Q: The target is an HPt domain-containing protein from Microlunatus.

Target sequence: MPEVHGRNTAAEKELRALCSALHLDAPVVRRFIGDYLRLLQFRLDRIDRDLSNGDVPAAAVGLLSLATSSSMLGATDVAEAADQLRRQAAAGDLAAVAEGLSALVQRAHAAELRLVRMESVETWGARPGHTAPGCTA

Starting binder: SKKKKIKKIAKKLQKKLDKAVNNPKAIIEALKEALDEMKGESKADRNKGFLYLVAFLLEGPKAVDKLQ

In silico complex, binder last:
């Protein structure tokens, strides 16, 4: 088992803040996080293909969707990167698009690590057999 | 049908979110408005409505057809 008691406190605080901001229960927010994570690589791959095919309108739809959902989850650096790439693609700046896509993927992977920790927060104090009782803020 | 109504609400929501990108307060307010429009909100109905809207936002309008 990983030694994550102190780090669980930070992930617990982040999850609690998100639940409060969205006015939703933790299981629902964790489900949102899980769906975002499950689809993240597929969404990035589709954006990459749409840009490579020169289909700027399709890429813009995917980028706006990624920016919005990332913003809802507090991943503002992903949202900013996606929105900037959307604008660069609309301007036709191919060099900026290549670099923007690389930056987006890097920020998405960093956000993925944070979100995995938030999704892994169990209901505080309810998990049977768990040896790490750090479920309180 | 309920799925057709949800898709219409989600389309309206998407237009609002396109204007509110990178603004979490505006995003949350738009979500609250969409959930209120669904009517019949118990807490369980609110949670289910939110998951439908999220599926629409993440995967597009056909994703709603997969939810129960």
């Amino acid at each position: 088992m990983p030694e994550v008691h102190g780090r669980n406190t930070a992930a617990e605080k982040e999850l609690r803040a998100l639940c409060s901001a969205l006015h939703l229960d933790a299981p629902v927010v964790r489900r949102f996080i899980g769906d975002y994570l499950r689809l993240l690589q597929f969404r990035l791959d589709r954006i990459d293909r749409d840009l490579s095919n020169g289909d700027v309108p399709a890429a813009a739809v995917g980028l706006l969707s990624l920016a919005t959902s990332s913003s809802m989850l507090g991943a503002t650096d992903v949202a900013e990167a996606a929105d900037q790439l959307r604008r660069q693609a609309a301007a036709g700046d191919l060099a900026a698009v290549a670099e923007g896509l690389s930056a987006l993927v890097q920020r998405a992977h960093a956000a993925e690590l944070r979100l995995v920790r938030m999704e892994s927060v169990e209901t505080w104090g309810a998990r049977p057999g768990h040896t790490a009782p750090g479920c309180t803020a | 049908s309920k799925k057709k109504k949800i898709k219409k609400i989600a389309k309206k929501l998407q237009k609002k979110l396109d204007k509110a990108v990178n603004n979490p307060k505006a995003i949350i307010e738009a979500l609250k408005e969409a959930l209120d429009e669904m009517k019949g909100e118990s807490k369980a109905d609110r949670n289910k409505g939110f998951l439908y809207l999220v599926a629409f936002l993440l995967e597009g309008p056909k994703a709603v057809d997969k939810l129960q």

A: Nothing here has been measured; all structures and effects on binding are a model's predictions.

Q: The first step is D18E in binder helix 1, where Asp18 rests against the target's Leu64. My colleague expects poorer binding. Do the predictions agree?

A: No, predicted binding is stronger, and this variant becomes the parent. Glu18 still meets Leu64, and its longer side chain may lie more comfortably against the leucine while keeping the charge in water.

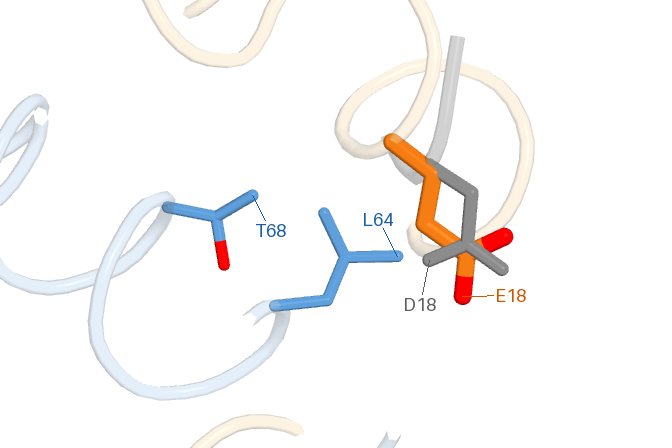
D18E near target Leu64 and Thr68, with the old side chain gray, the new one orange and target residues blue. The close-ups each come from a single predicted structure, whose polar contacts are dashed; the text counts only contacts that most of the models share.

Q: Gln14, also in helix 1, has no lasting contact with the target. Claim: Q14L is a better binder than the parent. Agree or disagree?

A: Disagree; it is predicted to bind worse. Leu14 reaches the target's Leu64, but binder Ile28 loses target Ala21, so the added hydrophobic contact may come at the expense of fit elsewhere.

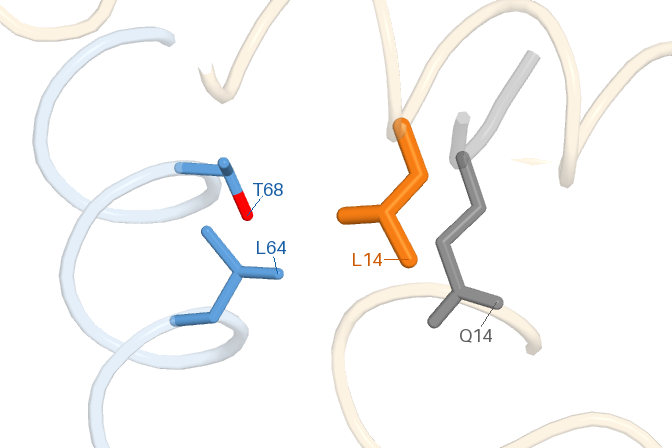
Q14L with target Leu64 and Thr68.

Q: Glu59, in helix 3, lies against the target's Leu39. Would E59L make a stronger or weaker binder?

A: Much weaker, by prediction, with no reliable placement on the target. Glu59 forms a salt bridge with target Arg38 in the starting design, so its charge may matter here.

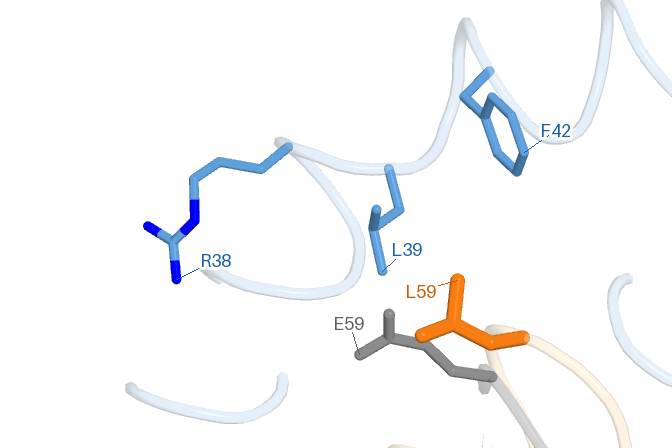
E59L with target Arg38, Leu39 and Phe42.

Q: Phe50, in helix 3, nestles among the target's Leu22, Leu24, Val28, Phe32 and Met72. Is my colleague right that F50V binds more poorly?

A: Yes, far more poorly in the model. Val50 reaches only Leu24, and binder Val21 and Ile28 lose contacts too. Valine is probably too small to fill this hydrophobic pocket.

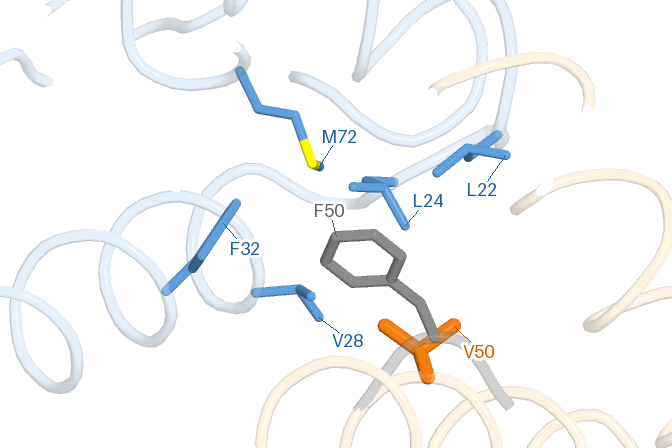
F50V among target Leu22, Leu24, Val28, Phe32 and Met72.

Q: Leu57, in helix 3, touches target Met72 and makes a backbone hydrogen bond to target Ser65. Claim: L57F improves on the parent.

A: Disagree; predicted binding is about equal, and the parent stays. Phe57 keeps both interactions and adds a backbone hydrogen bond to target Arg43. Gains and losses may cancel, since binder Leu35 picks up a contact while Val21 and Ile27 give contacts up.

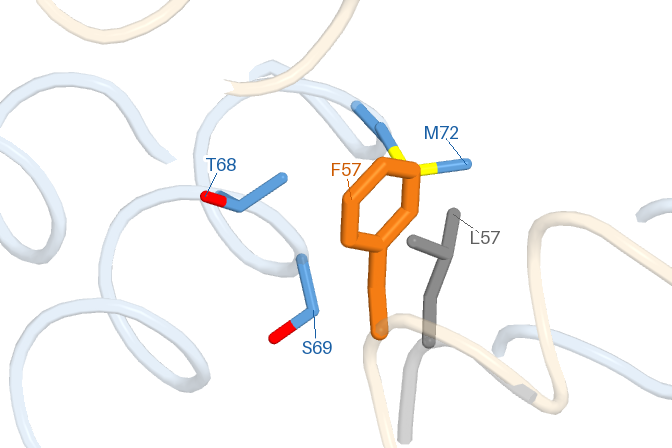
L57F with target Thr68, Ser69 and Met72.

Q: Ala55, in helix 3, has no regular partner on the target. Stronger or weaker with A55Q?

A: Weaker, the model says. Gln55 finds no partner either, and binder Arg46 gains a hydrogen bond to the backbone of target His23. These contacts don't explain the decline.

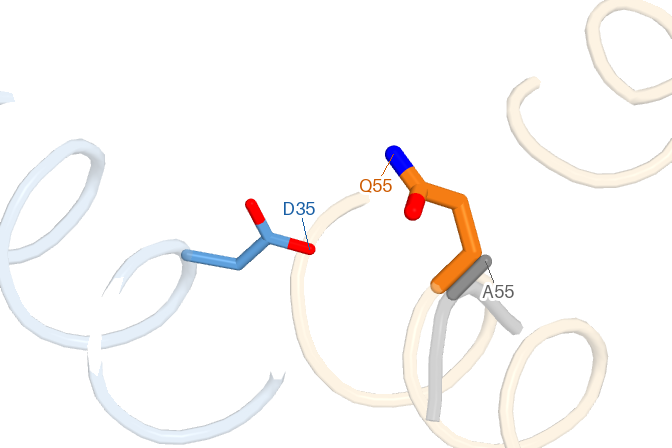
A55Q near target Asp35.

Q: E59I replaces the glutamate beside target Leu39 with isoleucine. My colleague thinks it binds more poorly. Your opinion?

A: Your colleague is right, and the predicted loss is large. Ile59 still touches Leu39, and binder Leu58 even gains contacts with target Arg43. With leucine also faring badly, the likely lesson is that hydrophobic contact cannot replace an acid near target Arg38.

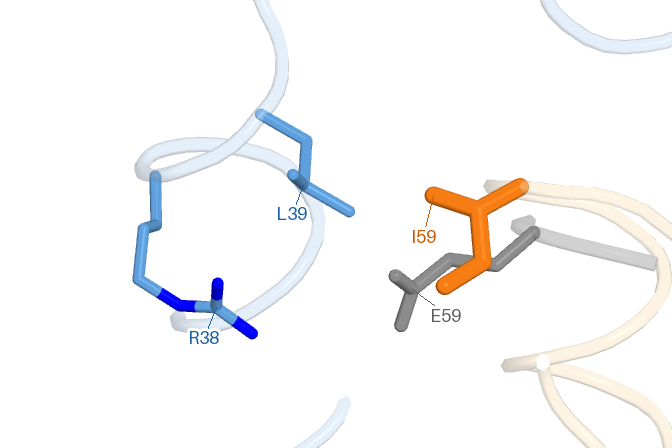
E59I with target Arg38 and Leu39.

Q: F50N puts a polar amide where the ring sits between target Leu22, Leu24, Val28, Phe32 and Met72. Claim: it binds better.

A: Disagree; computed binding is worse. Asn50 touches Leu22 and Leu24 and hydrogen-bonds to the Leu22 backbone, while binder Asn47 loses a hydrogen bond to target Asp25. The new bond may explain why the drop is milder than with valine, but neither residue fills the pocket.

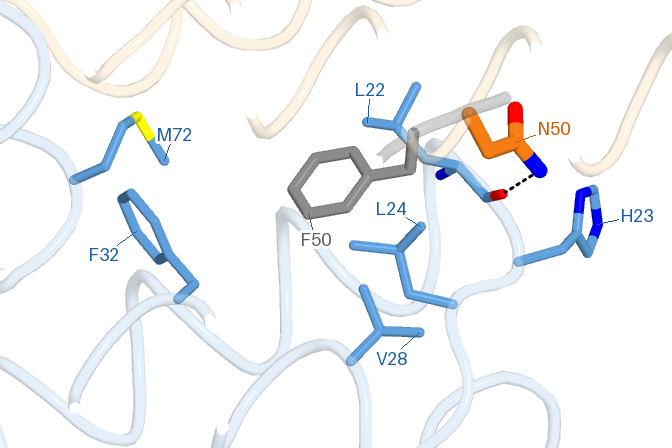
F50N with target Leu22, Leu24, Val28, Phe32 and Met72.

Q: Leu58, in helix 3, sits against the target's Phe32, Asp35, Tyr36 and Leu39. Would you call L58K stronger or weaker?

A: Far weaker, as predicted by the model. Lys58 keeps only Leu39, which binder Glu59 no longer touches. A positive charge probably suits this largely hydrophobic site poorly, even with Asp35 nearby.

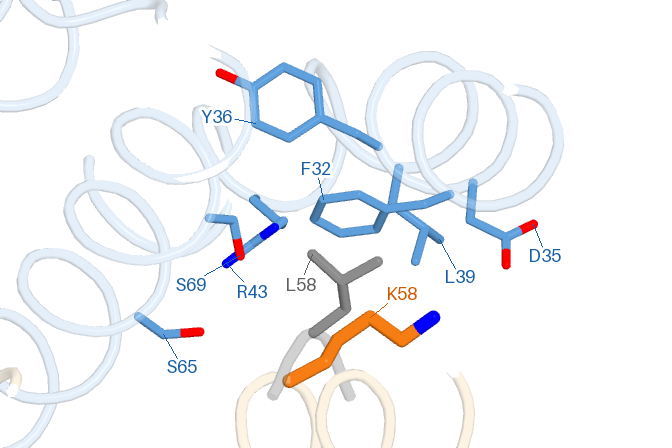
L58K with target Phe32, Asp35, Tyr36 and Leu39.

Q: Asn47, in helix 3, hydrogen-bonds to the side chain and backbone of target Asp25 and touches Val28. Does N47L bind more poorly, as my colleague suspects?

A: Yes, predicted binding falls sharply, and the model cannot settle on a bound arrangement. Leucine is similar in size, but its side chain makes no hydrogen bonds, which suggests those bonds help position the binder.

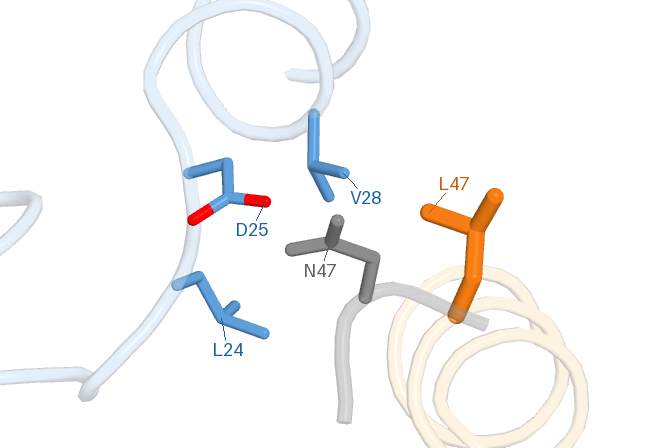
N47L with target Leu24, Asp25 and Val28.

Q: Val54, midway along helix 3, touches target Phe32. Claim: V54P is the better binder.

A: Disagree; it is expected to bind far worse. The binder shifts, and Pro54 meets target Ser65 instead, with a backbone hydrogen bond, while binder Asn47 and Phe50 lose contacts. Proline lacks the backbone NH needed inside a helix and probably distorts this one.

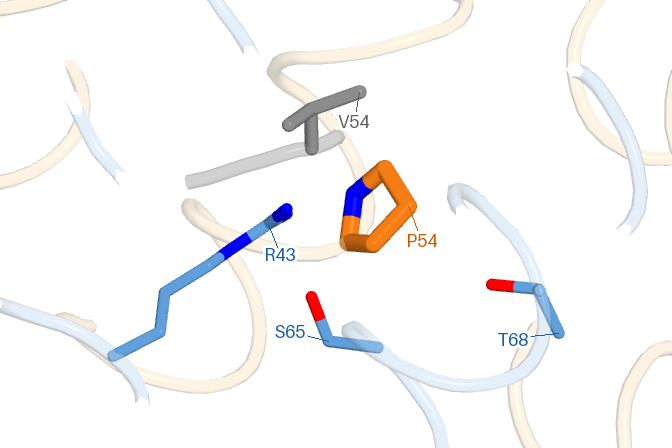
V54P with target Arg43, Ser65 and Thr68, the old binder overlaid.

Q: Lys32, in binder helix 2, only grazes the target's Ala21 and Leu22. Stronger or weaker after K32M?

A: Much weaker in the predictions, which give no trustworthy complex. Such light contacts don't explain so large an effect.

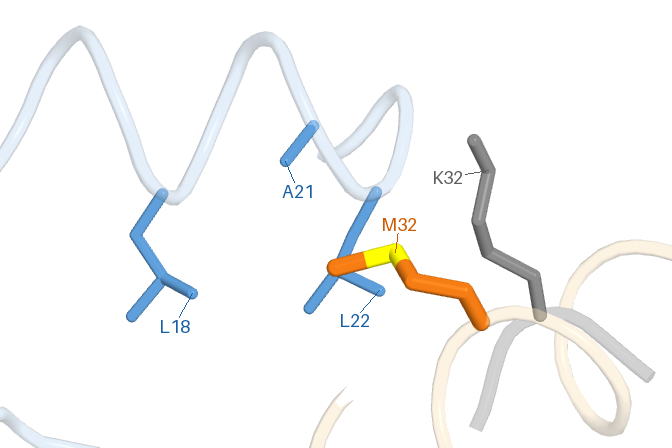
K32M near target Leu18, Ala21 and Leu22, overlaid on the parent complex.

Q: Leu67, in the binder's tail, just brushes target Arg31. My colleague expects L67I to bind more poorly. True?

A: No, it is predicted to bind more strongly, and the parent is now D18E/L67I. Ile67 makes no consistent target contact, so the interface offers no explanation; an effect within the binder is possible.

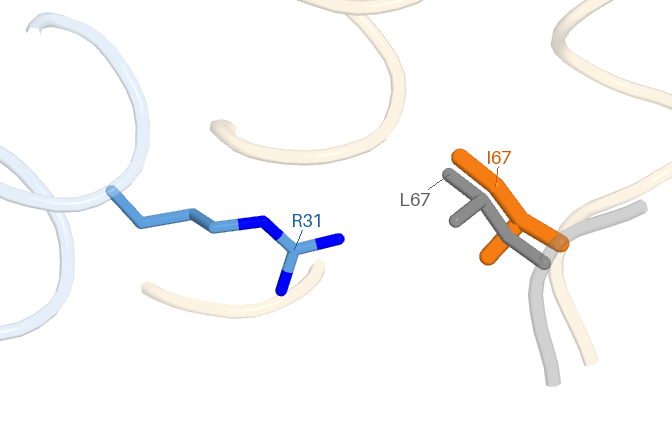
L67I near target Arg31.

Q: Leu17, in helix 1, leans on target Thr68. Claim: L17R beats the parent.

A: Disagree; modelled binding is far worse, with no dependable docking. A long, charged arginine is probably hard to accommodate against this uncharged patch.

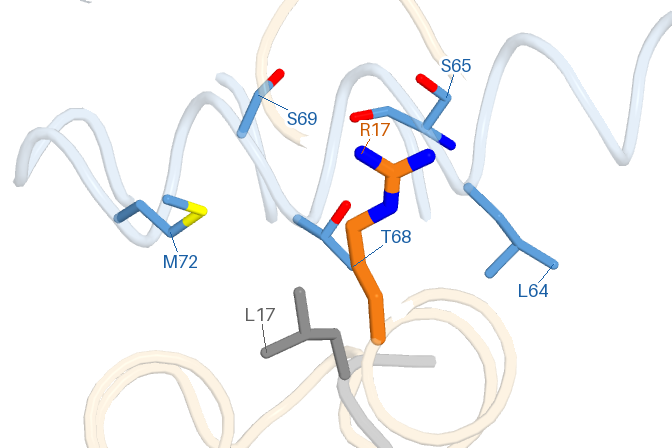
L17R near target Leu64, Thr68 and Met72, overlaid on the parent complex.

Q: Ile27, in helix 2, contacts the target's Ser71 and Met72. Would I27F be stronger or weaker?

A: Far weaker, by prediction. The binder moves, Phe27 ends up at target Leu64, and binder Leu17, Glu18 and Val21 lose their contacts. The ring seems too bulky for the space isoleucine occupies.

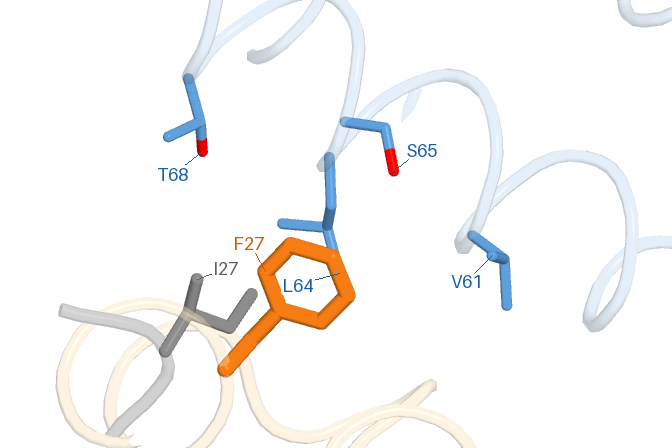
I27F with target Val61, Leu64, Ser65 and Thr68, the old binder overlaid.

Q: L58Y replaces the leucine that meets target Phe32, Asp35, Tyr36 and Leu39. Is my colleague right to expect poorer binding?

A: Yes, much poorer in the model. Tyr58 keeps those neighbors, adds target Arg43 and Ser69, and hydrogen-bonds to the Phe32 backbone, yet binder Glu59 loses Leu39, as it does with lysine. Leucine may simply fit better than either longer, more polar residue, whatever extra contacts they offer.

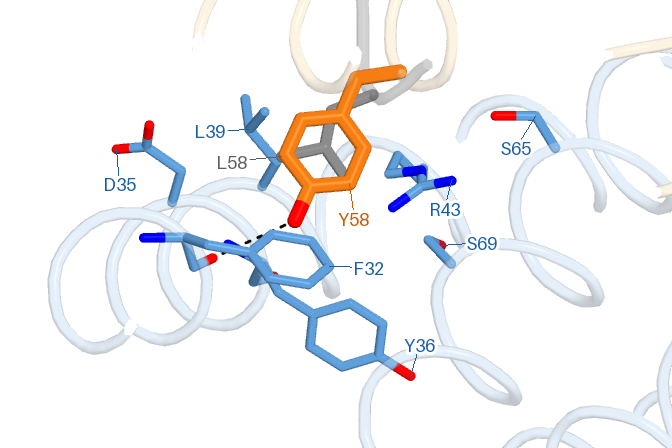
L58Y with target Phe32, Asp35, Tyr36, Leu39, Arg43 and Ser69.

Q: Arg46, near the start of helix 3, touches target His23 and hydrogen-bonds to the backbone of target Leu22. Claim: R46P binds better.

A: Agree, predicted binding improves, making D18E/R46P/L67I the parent. Pro46 only skims target Leu22, His23 and Leu24, and binder Lys43 loses its salt bridge to Asp25. However, binder Asn22 gains hydrogen bonds to target Ser71, and Glu18 reaches Thr68. Proline is often welcome in a helix's first turn, where it may stiffen the binder and seat it better.

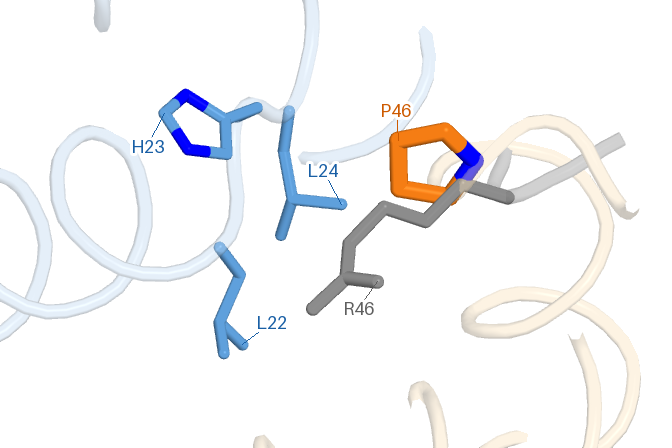
R46P with target Leu22, His23 and Leu24.

Q: In this parent, Leu58 touches target Phe32, Asp35 and Tyr36. Is L58K stronger or weaker here?

A: Predicted binding is again far weaker. Lys58 has only glancing contact with target Leu39, Arg43 and Ser65, and the new contacts of binder Glu18 and Asn22 vanish. The site appears to disfavor lysine in either background.

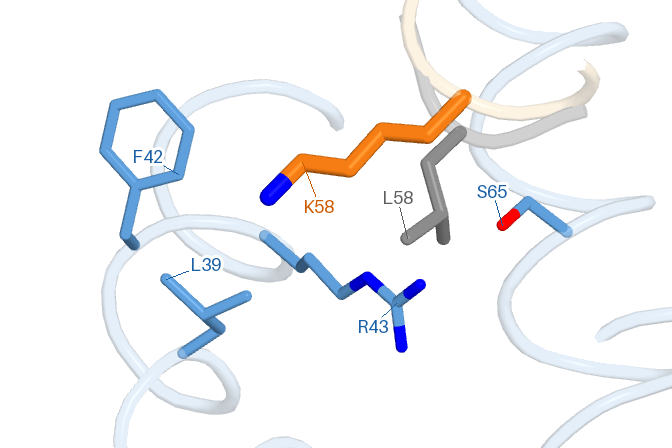
L58K with target Leu39, Phe42, Arg43 and Ser65, the old binder overlaid.

Q: Asn47 still hydrogen-bonds to target Asp25 and touches Val28. My colleague thinks N47R binds more poorly. Do you?

A: Yes, the computed loss is large. Arg47 forms no salt bridge with Asp25 and hardly reaches Val28, while the binder shifts and Asn22 loses target Ser71. Together with the leucine result, this suggests the site needs asparagine's short reach and hydrogen-bond geometry.

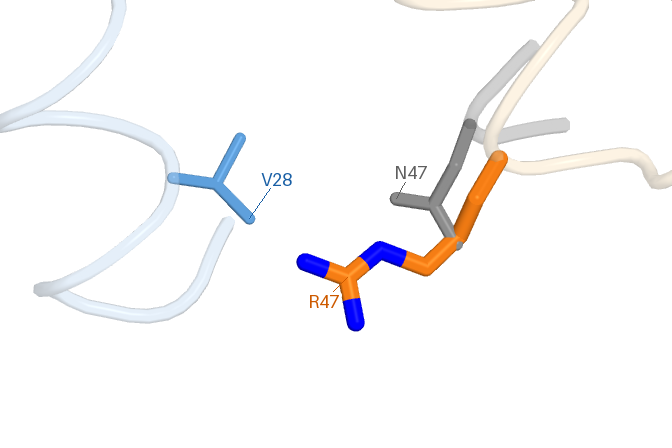
N47R near target Val28, the old binder overlaid.

Q: Which design comes out best overall?

A: D18E/R46P/L67I, which is predicted to bind far better than the start, with a confidently modelled interface.

Final binder: SKKKKIKKIAKKLQKKLEKAVNNPKAIIEALKEALDEMKGESKADPNKGFLYLVAFLLEGPKAVDKIQ

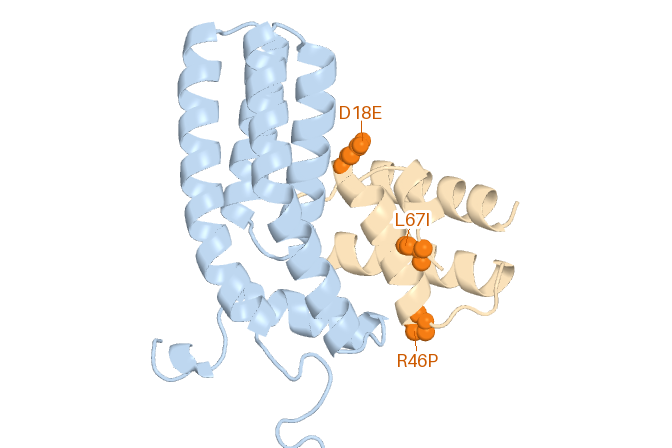
The final complex, with the target pale blue, the binder pale orange and the side chains that differ from the start as orange spheres.

Q: What does this target want from a binder?

A: The predictions favor an interface carried largely by binder helix 3. Phe50 supplies a large hydrophobic ring for the pocket around target Leu22, Leu24, Val28, Phe32 and Met72, while Val54 and Leu58 put compact aliphatic side chains against Phe32. Polar anchors flank them: the short amide of Asn47 at target Asp25, and the acid of Glu59 near target Arg38. Position 57 accepts leucine or phenylalanine.

From the other helices, they favor aliphatic Leu17 and Ile27 against target Thr68, Ser71 and Met72, and glutamate at 18 beside Leu64. They also prefer Pro46, Ile67 and the original Lys32, although direct contacts explain little about these.

They argue against shrinking Phe50, putting positive charge at 17, 47 or 58, enlarging 27 or 58 to an aromatic ring, making the polar anchors hydrophobic, and placing proline in the middle of helix 3. Extra contacts alone do not ensure better predicted binding, especially when they disturb existing ones.